# Side-chain swaps in a minibinder for synaptotagmin-15B

The target was a C2 domain of human synaptotagmin-15B.

Target sequence: CLGRLWFSVEYEQEAERLLVGLIKAQHLQAPSETCSPLVKLYLLPDERRFLQSKTKRKTSNPQFDEHFIFQVSSKTITQRVLKFSVYHVDRQRKHQLLGQVLFPLKNETLVGDCRRVI

Starting minibinder: ELRFELPGGILTIERAVDDDAPDDPFYRFTFDADDPPIRIILKIYLDKNGNIEDWQEQIQPLN

Here is the predicted structure of the unmutated complex.
């Protein structure tokens, strides 16, 4: 069962920088234990390179307040999809996927701050 | 890993690879600033000629 993820997206066109704010999540549920979430961010179609948030121990309502910056050409940005993959880190330090959010960059204003609730 | 104690914080530099992409190494520069207490991470990917091919940046609070 996937909760809600709060994030912001802004594209600086002249600098060609995609700024992503990972704010918080709410109502996350792990399959068998108290949730200890982290988030991996991918900029599709690239499925190999990613950035990873800190793990927030033992909370279903983590407050991350992290910022991520990707280099993205203004010519290709509308072909990209920002993916948030939300994981629980179990006691064996293995990552169990809880859910994903896909944010196509063609659909939003890429000037100024953008905020989404899932 | 190299570690430098600088004015305003600590810089570490290491060569790394993600487990699921072992053929795609990168350099990670991590600066732990004193005031405000934040961690700045820069991942730099180089091509075969030593030129920057791509980079990513991340900022975390240190609490």
């Amino acid at each position: 069962c996937l909760g809600r993820l709060w994030f912001s997206v802004e594209y600086e066109q002249e600098a060609e920088r995609l700024l992503v704010g990972l704010i918080k999540a709410q109502h996350l549920q792990a399959p068998s234990e108290t949730c200890s979430p982290l988030v991996k961010l991918y900029l599709l179609p690239d499925e190999r390179r990613f950035l990873q948030s800190k793990t927030k121990r033992k909370t279903s309502n983590p407050q991350f307040d992290e910022h991520f910056i990707f280099q993205v050409s203004s010519k290709t940005i509308t072909q990209r999809v920002l993916k948030f993959s939300v994981y629980h880190v179990d006691r064996q330090r293995k990552h169990q996927l809880l859910g994903q959010v896909l944010f196509p960059l063609k659909n939003e204003t890429l000037v100024g701050d953008c905020r989404r609730v899932i | 890993e190299l570690r430098f104690e600088l004015p305003g914080g600590i810089l570490t530099i290491e060569r790394a690879v993600d487990d699921d992409a072992p053929d795609d190494p990168f350099y990670r520069f991590t600066f732990d600033a004193d005031d405000p207490p934040i961690r700045i991470i820069l991942k730099i990917y180089l091509d075969k000629n030593g030129n920057i091919e791509d980079w990513q940046e991340q900022i975390q609070p240190l609490n």

All structures here were modelled and all binding outcomes predicted, with nothing measured.

## Design 1: I59Y

The I59Y swap was predicted to stabilize the complex, and this design became the baseline. Position 59 lay in the binder's fifth strand, which paired with a target strand through backbone hydrogen bonds. Isoleucine made such a bond to the target's His67, and tyrosine kept it without adding a steady contact. The contacts therefore left the gain unexplained.

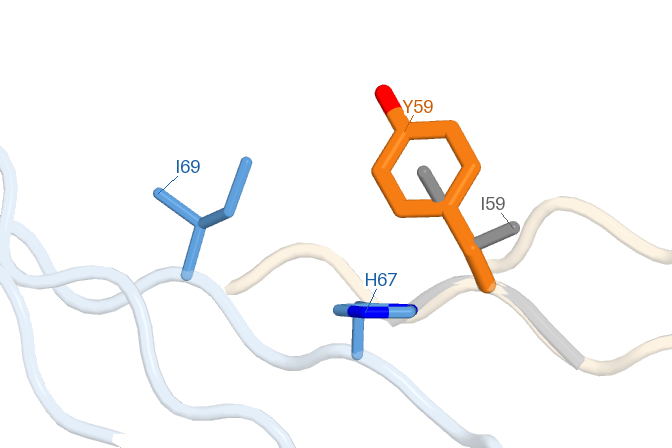
The I59Y swap beside target His67 and Ile69, with the old side chain in gray, the new one in orange and target residues in blue. In every panel, a dashed line is a polar contact in that particular model; the text follows the consensus of the predictions, so the two can differ.

## Design 2: E57M

Replacing the binder's Glu57 with methionine was expected to make little difference, so the baseline stood. Both residues, in the fifth strand, formed a backbone hydrogen bond with the target's Ile69 and packed against it. Nearby, the binder's Trp55 gained contacts with target Ile69 and Gln71, while its Gln58 reached target Leu51 but lost a hydrogen bond to target Glu66. The negative charge at position 57 appeared dispensable.

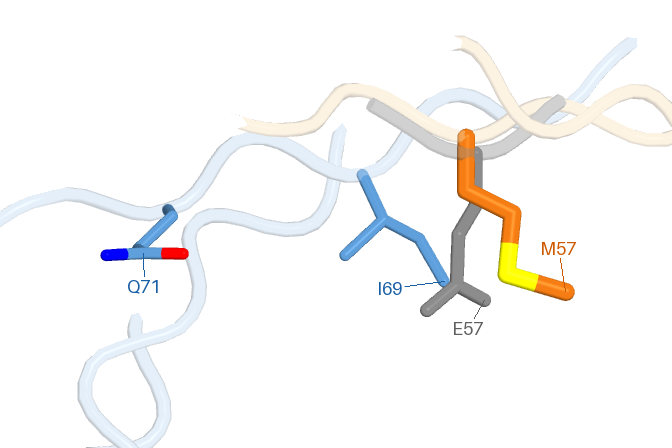
The E57M swap, shown with target Ile69 and Gln71.

## Design 3: D54P

D54P was predicted to destabilize the complex and was dropped. The binder's Asp54, early in the fifth strand, had formed a salt bridge with the target's Arg49. Proline rested against target Gln71 instead, and the binder's Gln56 picked up target Phe70. Losing the charge pair may have outweighed this packing. Proline also lacks a backbone NH and bends the chain, so it often suits a strand poorly.

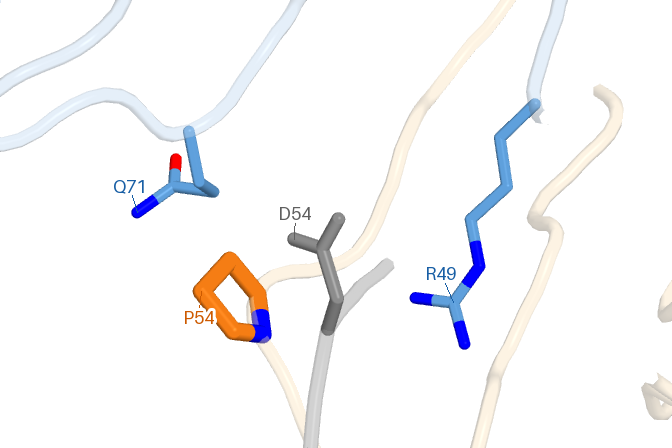
Position 54 in the D54P design, with target Arg49 and Gln71.

## Design 4: Q56M and E57M

Together, Q56M and E57M were expected to help, and both joined the baseline. In the binder's fifth strand, Gln56 had packed only against the target's Leu51, whereas Met56 also reached Phe50 and Phe70. Met57 kept the backbone bond to target Ile69 but no longer packed against it. The binder's Trp55 now lay against target Arg17 and Ile69, and its Ala21 against target Arg48, while Gln58 lost its bond to target Glu66.

Since E57M alone had been neutral, Q56M was the likelier source of the gain, though it was never tried by itself. A flexible, nonpolar methionine plausibly suited this cluster of hydrophobic side chains better than a polar amide did.

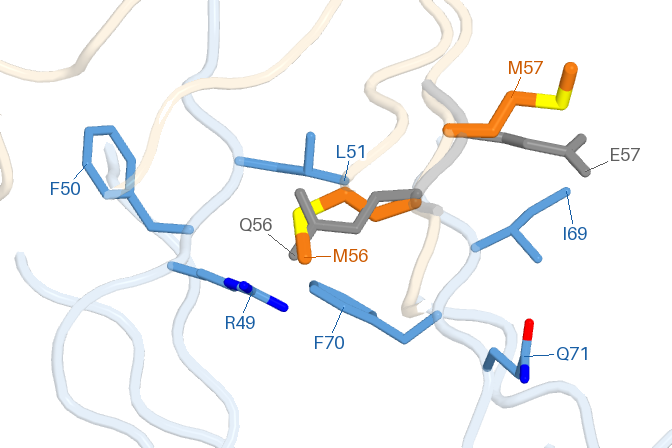
The Q56M and E57M swaps among target Phe50, Leu51, Ile69 and Phe70.

## Design 5: D20K

With D20K, predicted stability stayed about level, and the swap was not kept. Asp20, in a binder loop, had only grazed the target's Phe50, and lysine made no lasting contact with the target. Even a charge reversal seemed to matter little this far out on the rim of the interface.

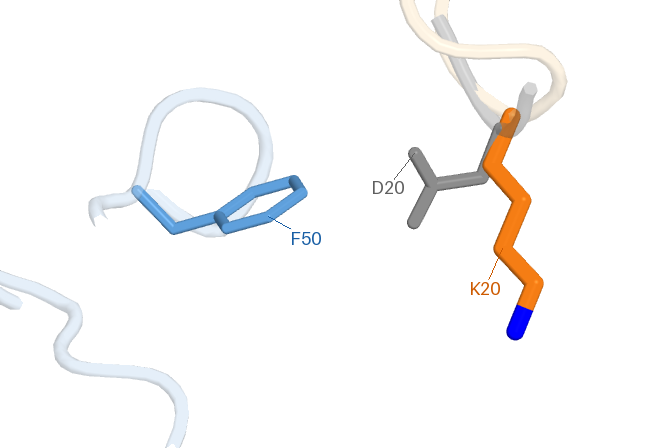
The D20K swap near target Phe50.

## Design 6: Y45E

Y45E was expected to hurt badly, and the baseline kept its tyrosine. Tyr45, in the binder's fourth strand, had packed against the target's Arg49. Glutamate formed salt bridges with both Arg48 and Arg49, and the surrounding contacts rearranged. The binder's Asp18 and Asp24 gained bridges to these arginines, but its Asp23 and Glu53 lost theirs, and its Pro61 came away from target Asp65.

The arginines already had several acidic partners, so another may simply have competed with them, at the cost of an aromatic surface for Arg49 to lie against. New salt bridges were no guarantee of a better prediction.

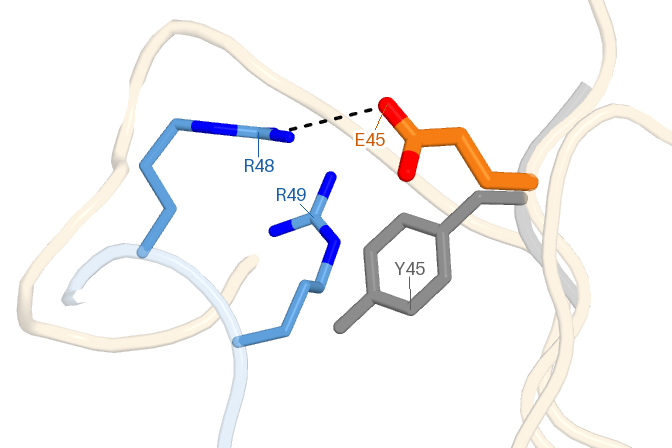
The Y45E swap next to target Arg48 and Arg49.

## Design 7: D23Y

Putting tyrosine in place of the binder's Asp23 was predicted neither to help nor to hurt, and the baseline was unchanged. The aspartate had reached from a loop to form a salt bridge with the target's Arg48, while tyrosine found no steady partner. The bridge was probably worth little, as is common for charge pairs that water can easily reach.

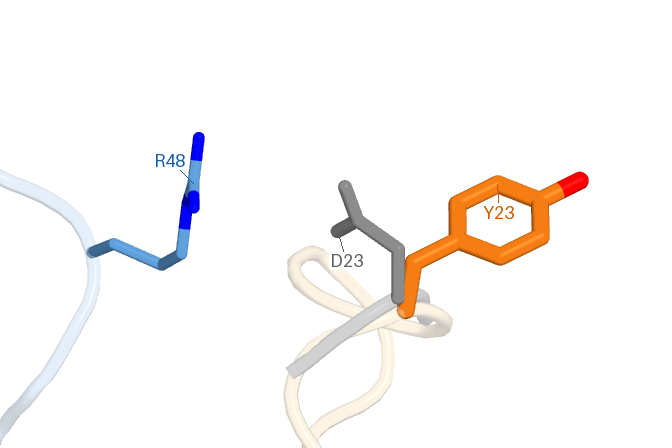
The D23Y swap, with target Arg48.

## Design 8: Q58A

Trimming the binder's Gln58 to alanine was predicted to stabilize the complex, and Q58A was carried forward. From the fifth strand, glutamine had packed against the target's Leu51 and Phe68 and hydrogen-bonded to the backbone of its Gln52. Alanine retained only the Phe68 contact. However, the binder's Gln60 took over the bond to Gln52, and its Pro61 gained packing against target Glu66.

The smaller side chain may have let the end of the strand settle more snugly, with a neighbor supplying the lost hydrogen bond.

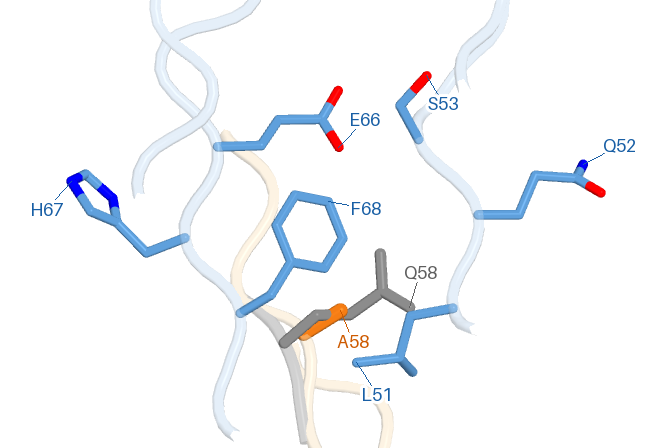
The Q58A swap beside target Leu51, Gln52, Glu66 and Phe68.

## Design 9: M56I

M56I was expected to hurt, so methionine stayed. Isoleucine touched the same target residues, Phe50, Leu51 and Phe70, and the binder's Met57 regained packing on target Ile69. Yet the binder's Lys43 lost contact with target Leu51, and its Trp55 lost a hydrogen bond to target Gln71. Isoleucine branches close to the backbone and may have fitted the cluster less comfortably, disturbing its neighbors. Hydrophobic character alone did not seem sufficient.

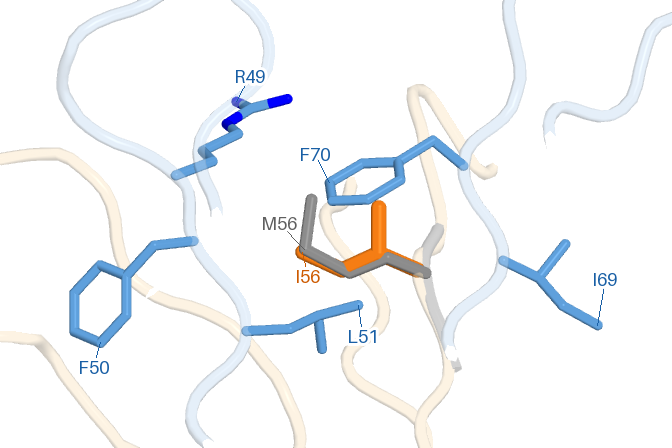
The M56I swap facing target Phe50, Leu51 and Phe70.

## Design 10: Y59K

Little change in predicted stability followed Y59K, and it was not adopted. In the baseline, the binder's Tyr59 had by now come to pack against the target's His67 and Ile69. Lysine gave up that packing but preserved the backbone bond to His67, while the binder's Met57 moved against Ile69. The aromatic ring thus appeared nonessential, perhaps because the backbone did much of the work and a neighbor could cover Ile69.

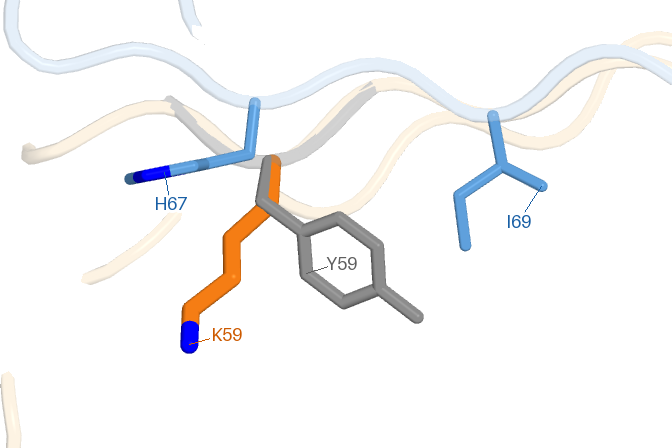
The Y59K swap alongside target His67 and Ile69.

## Design 11: D23Q

D23Q was expected to leave binding much as it was, so the baseline held. Glutamine in this binder loop lost the salt bridge to the target's Arg48 and formed nothing lasting in its place. This matched the tyrosine result and again suggested that the bridge contributed little.

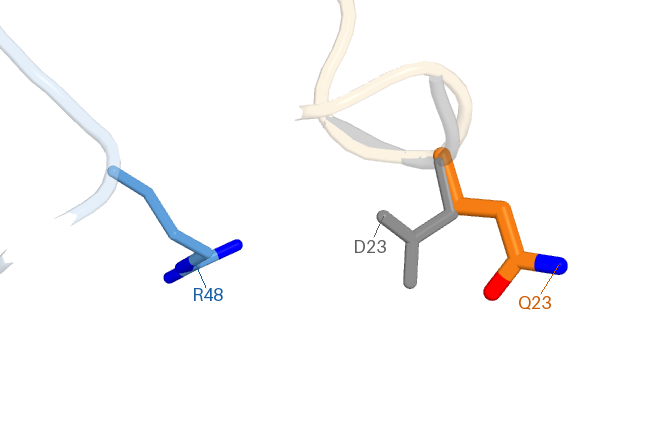
The D23Q swap near target Arg48.

## Design 12: D23L and M56I

Combining D23L with M56I was predicted to destabilize the complex severely, and neither swap was kept. The binder's Leu23 lost the loop's bridge to the target's Arg48, though its Asp24 formed one instead. Ile56 packed against target Arg49 as well as Phe50, Leu51 and Phe70. The binder's Lys43 again lost target Leu51, and its Pro61 lost target Glu66.

M56I had been unfavorable alone and probably contributed. Other swaps at position 23 had been neutral, but leucine was never tried separately, so the larger penalty could not be assigned to either swap.

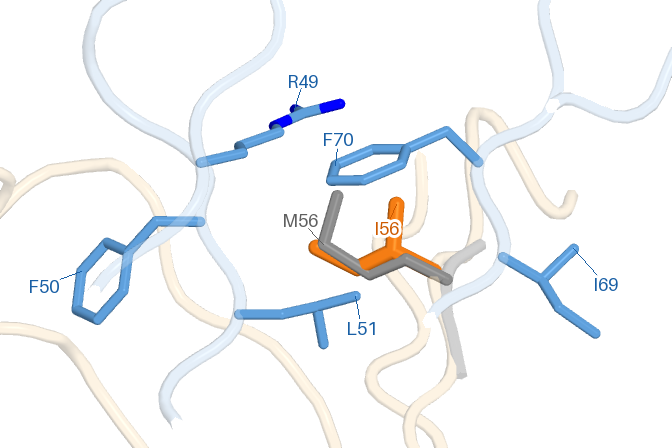
The M56I swap in this design, with target Arg49, Phe50, Leu51 and Phe70.

## Design 13: K43R and Y45Q

The pair K43R and Y45Q, both in the binder's fourth strand, was expected to hurt and was set aside. Lys43 had hydrogen-bonded to the backbone of the target's Phe50 and packed against its Leu51. Arginine kept the bond but packed against target Arg49 instead. Gln45 still touched Arg49, as tyrosine had, and the binder's Met56 now did too.

Losing the ring would fit the Y45E result, but leaving Leu51 or placing one positive group beside another could also have been costly. This design could not separate those explanations.

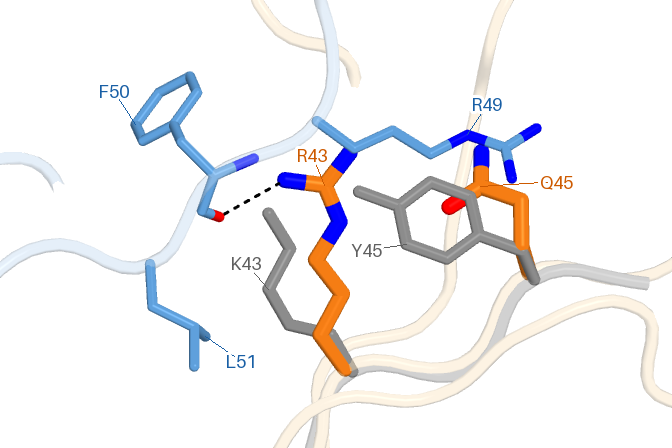
The K43R and Y45Q swaps around target Arg49, Phe50 and Leu51.

## Design 14: P61L

The model predicted a less stable complex with P61L, so proline remained. At the end of the binder's fifth strand, Pro61 had packed against the target's Asp65 and Glu66, and its backbone had hydrogen-bonded to target Lys54. Leucine held none of these contacts. The binder's Gln60 also lost its bond to target Gln52, and Met57 replaced Tyr59 against target Ile69. Proline's rigid ring probably held this end of the strand in position.

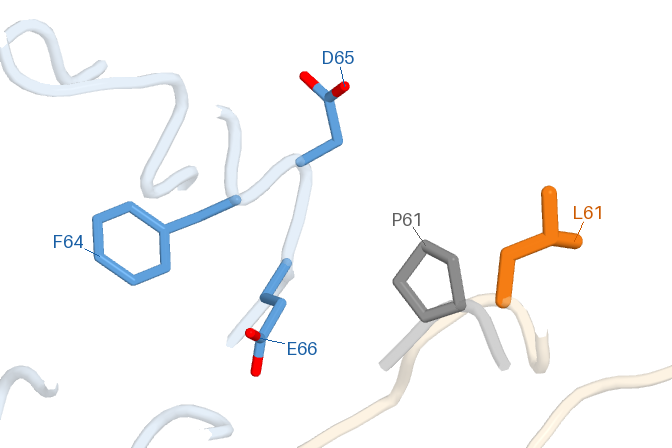
The P61L swap beside target Phe64, Asp65 and Glu66.

## Design 15: M57F

M57F was predicted to destabilize the complex and was not carried forward. Phenylalanine kept the fifth strand's backbone bond to the target's Ile69 and added packing against it, but the binder's Tyr59 lost its own contact with that residue. The binder's Met56 also gained a contact with target Arg49. The bulky ring may have crowded its neighbor where the more flexible glutamate and methionine had been tolerated.

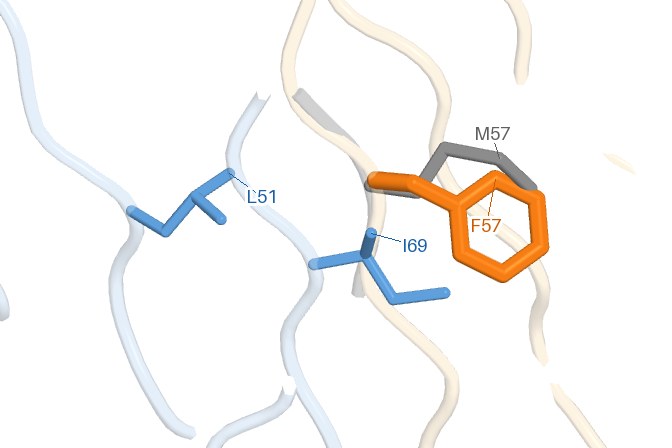
The M57F swap, with target Leu51 and Ile69.

## Design 16: D54E

Lengthening the binder's Asp54 to glutamate was expected to have no clear effect, and the baseline stayed. Glutamate preserved the fifth strand's salt bridge to the target's Arg49, although it also approached the like-charged target Asp46. Set beside the proline result, this suggested that either acid could serve, with nothing gained from the extra length.

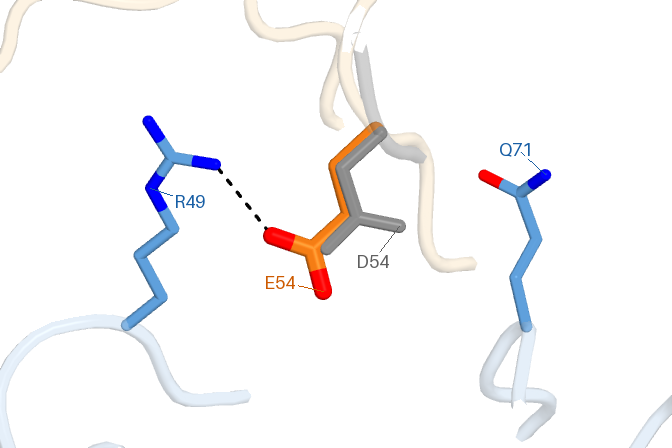
The D54E swap near target Arg49 and Gln71.

## What the target wanted from a binder

The best design overall was design 8, which carried Q56M, E57M, Q58A and I59Y. Its interface was modelled with confidence, and its complex was predicted to be far more stable than the starting one.

Final sequence: ELRFELPGGILTIERAVDDDAPDDPFYRFTFDADDPPIRIILKIYLDKNGNIEDWMMAYQPLN

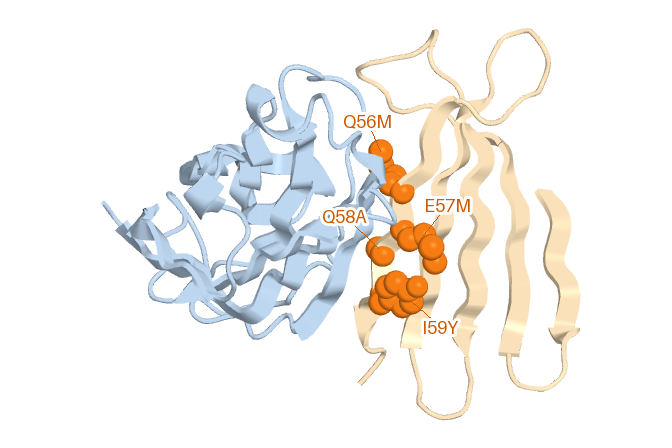
The final complex, with the target in pale blue, the binder in pale orange and the side chains changed from the start as orange spheres.

The predictions favored a binder strand paired with the target's, through backbone bonds from positions 57 and 59 to target Ile69 and His67. Along it, they favored flexible, nonpolar methionine at 56 against target Phe50, Leu51 and Phe70, a small residue at 58 against target Phe68, and proline at 61. The binder's Trp55 and Gln60 added contacts but were never varied. Position 57 accepted glutamate or methionine, while at 59 tyrosine improved on isoleucine and lysine later did about as well.

Around the target's Arg49, the predictions favored aromatic Tyr45 and an acid at binder position 54, with Lys43 retained nearby. Loop positions 20 and 23 tolerated the single swaps tried. The changes to avoid, as modelled, were an extra acid at 45, proline at 54, branched isoleucine at 56, a bulky ring at 57 and leucine in place of Pro61.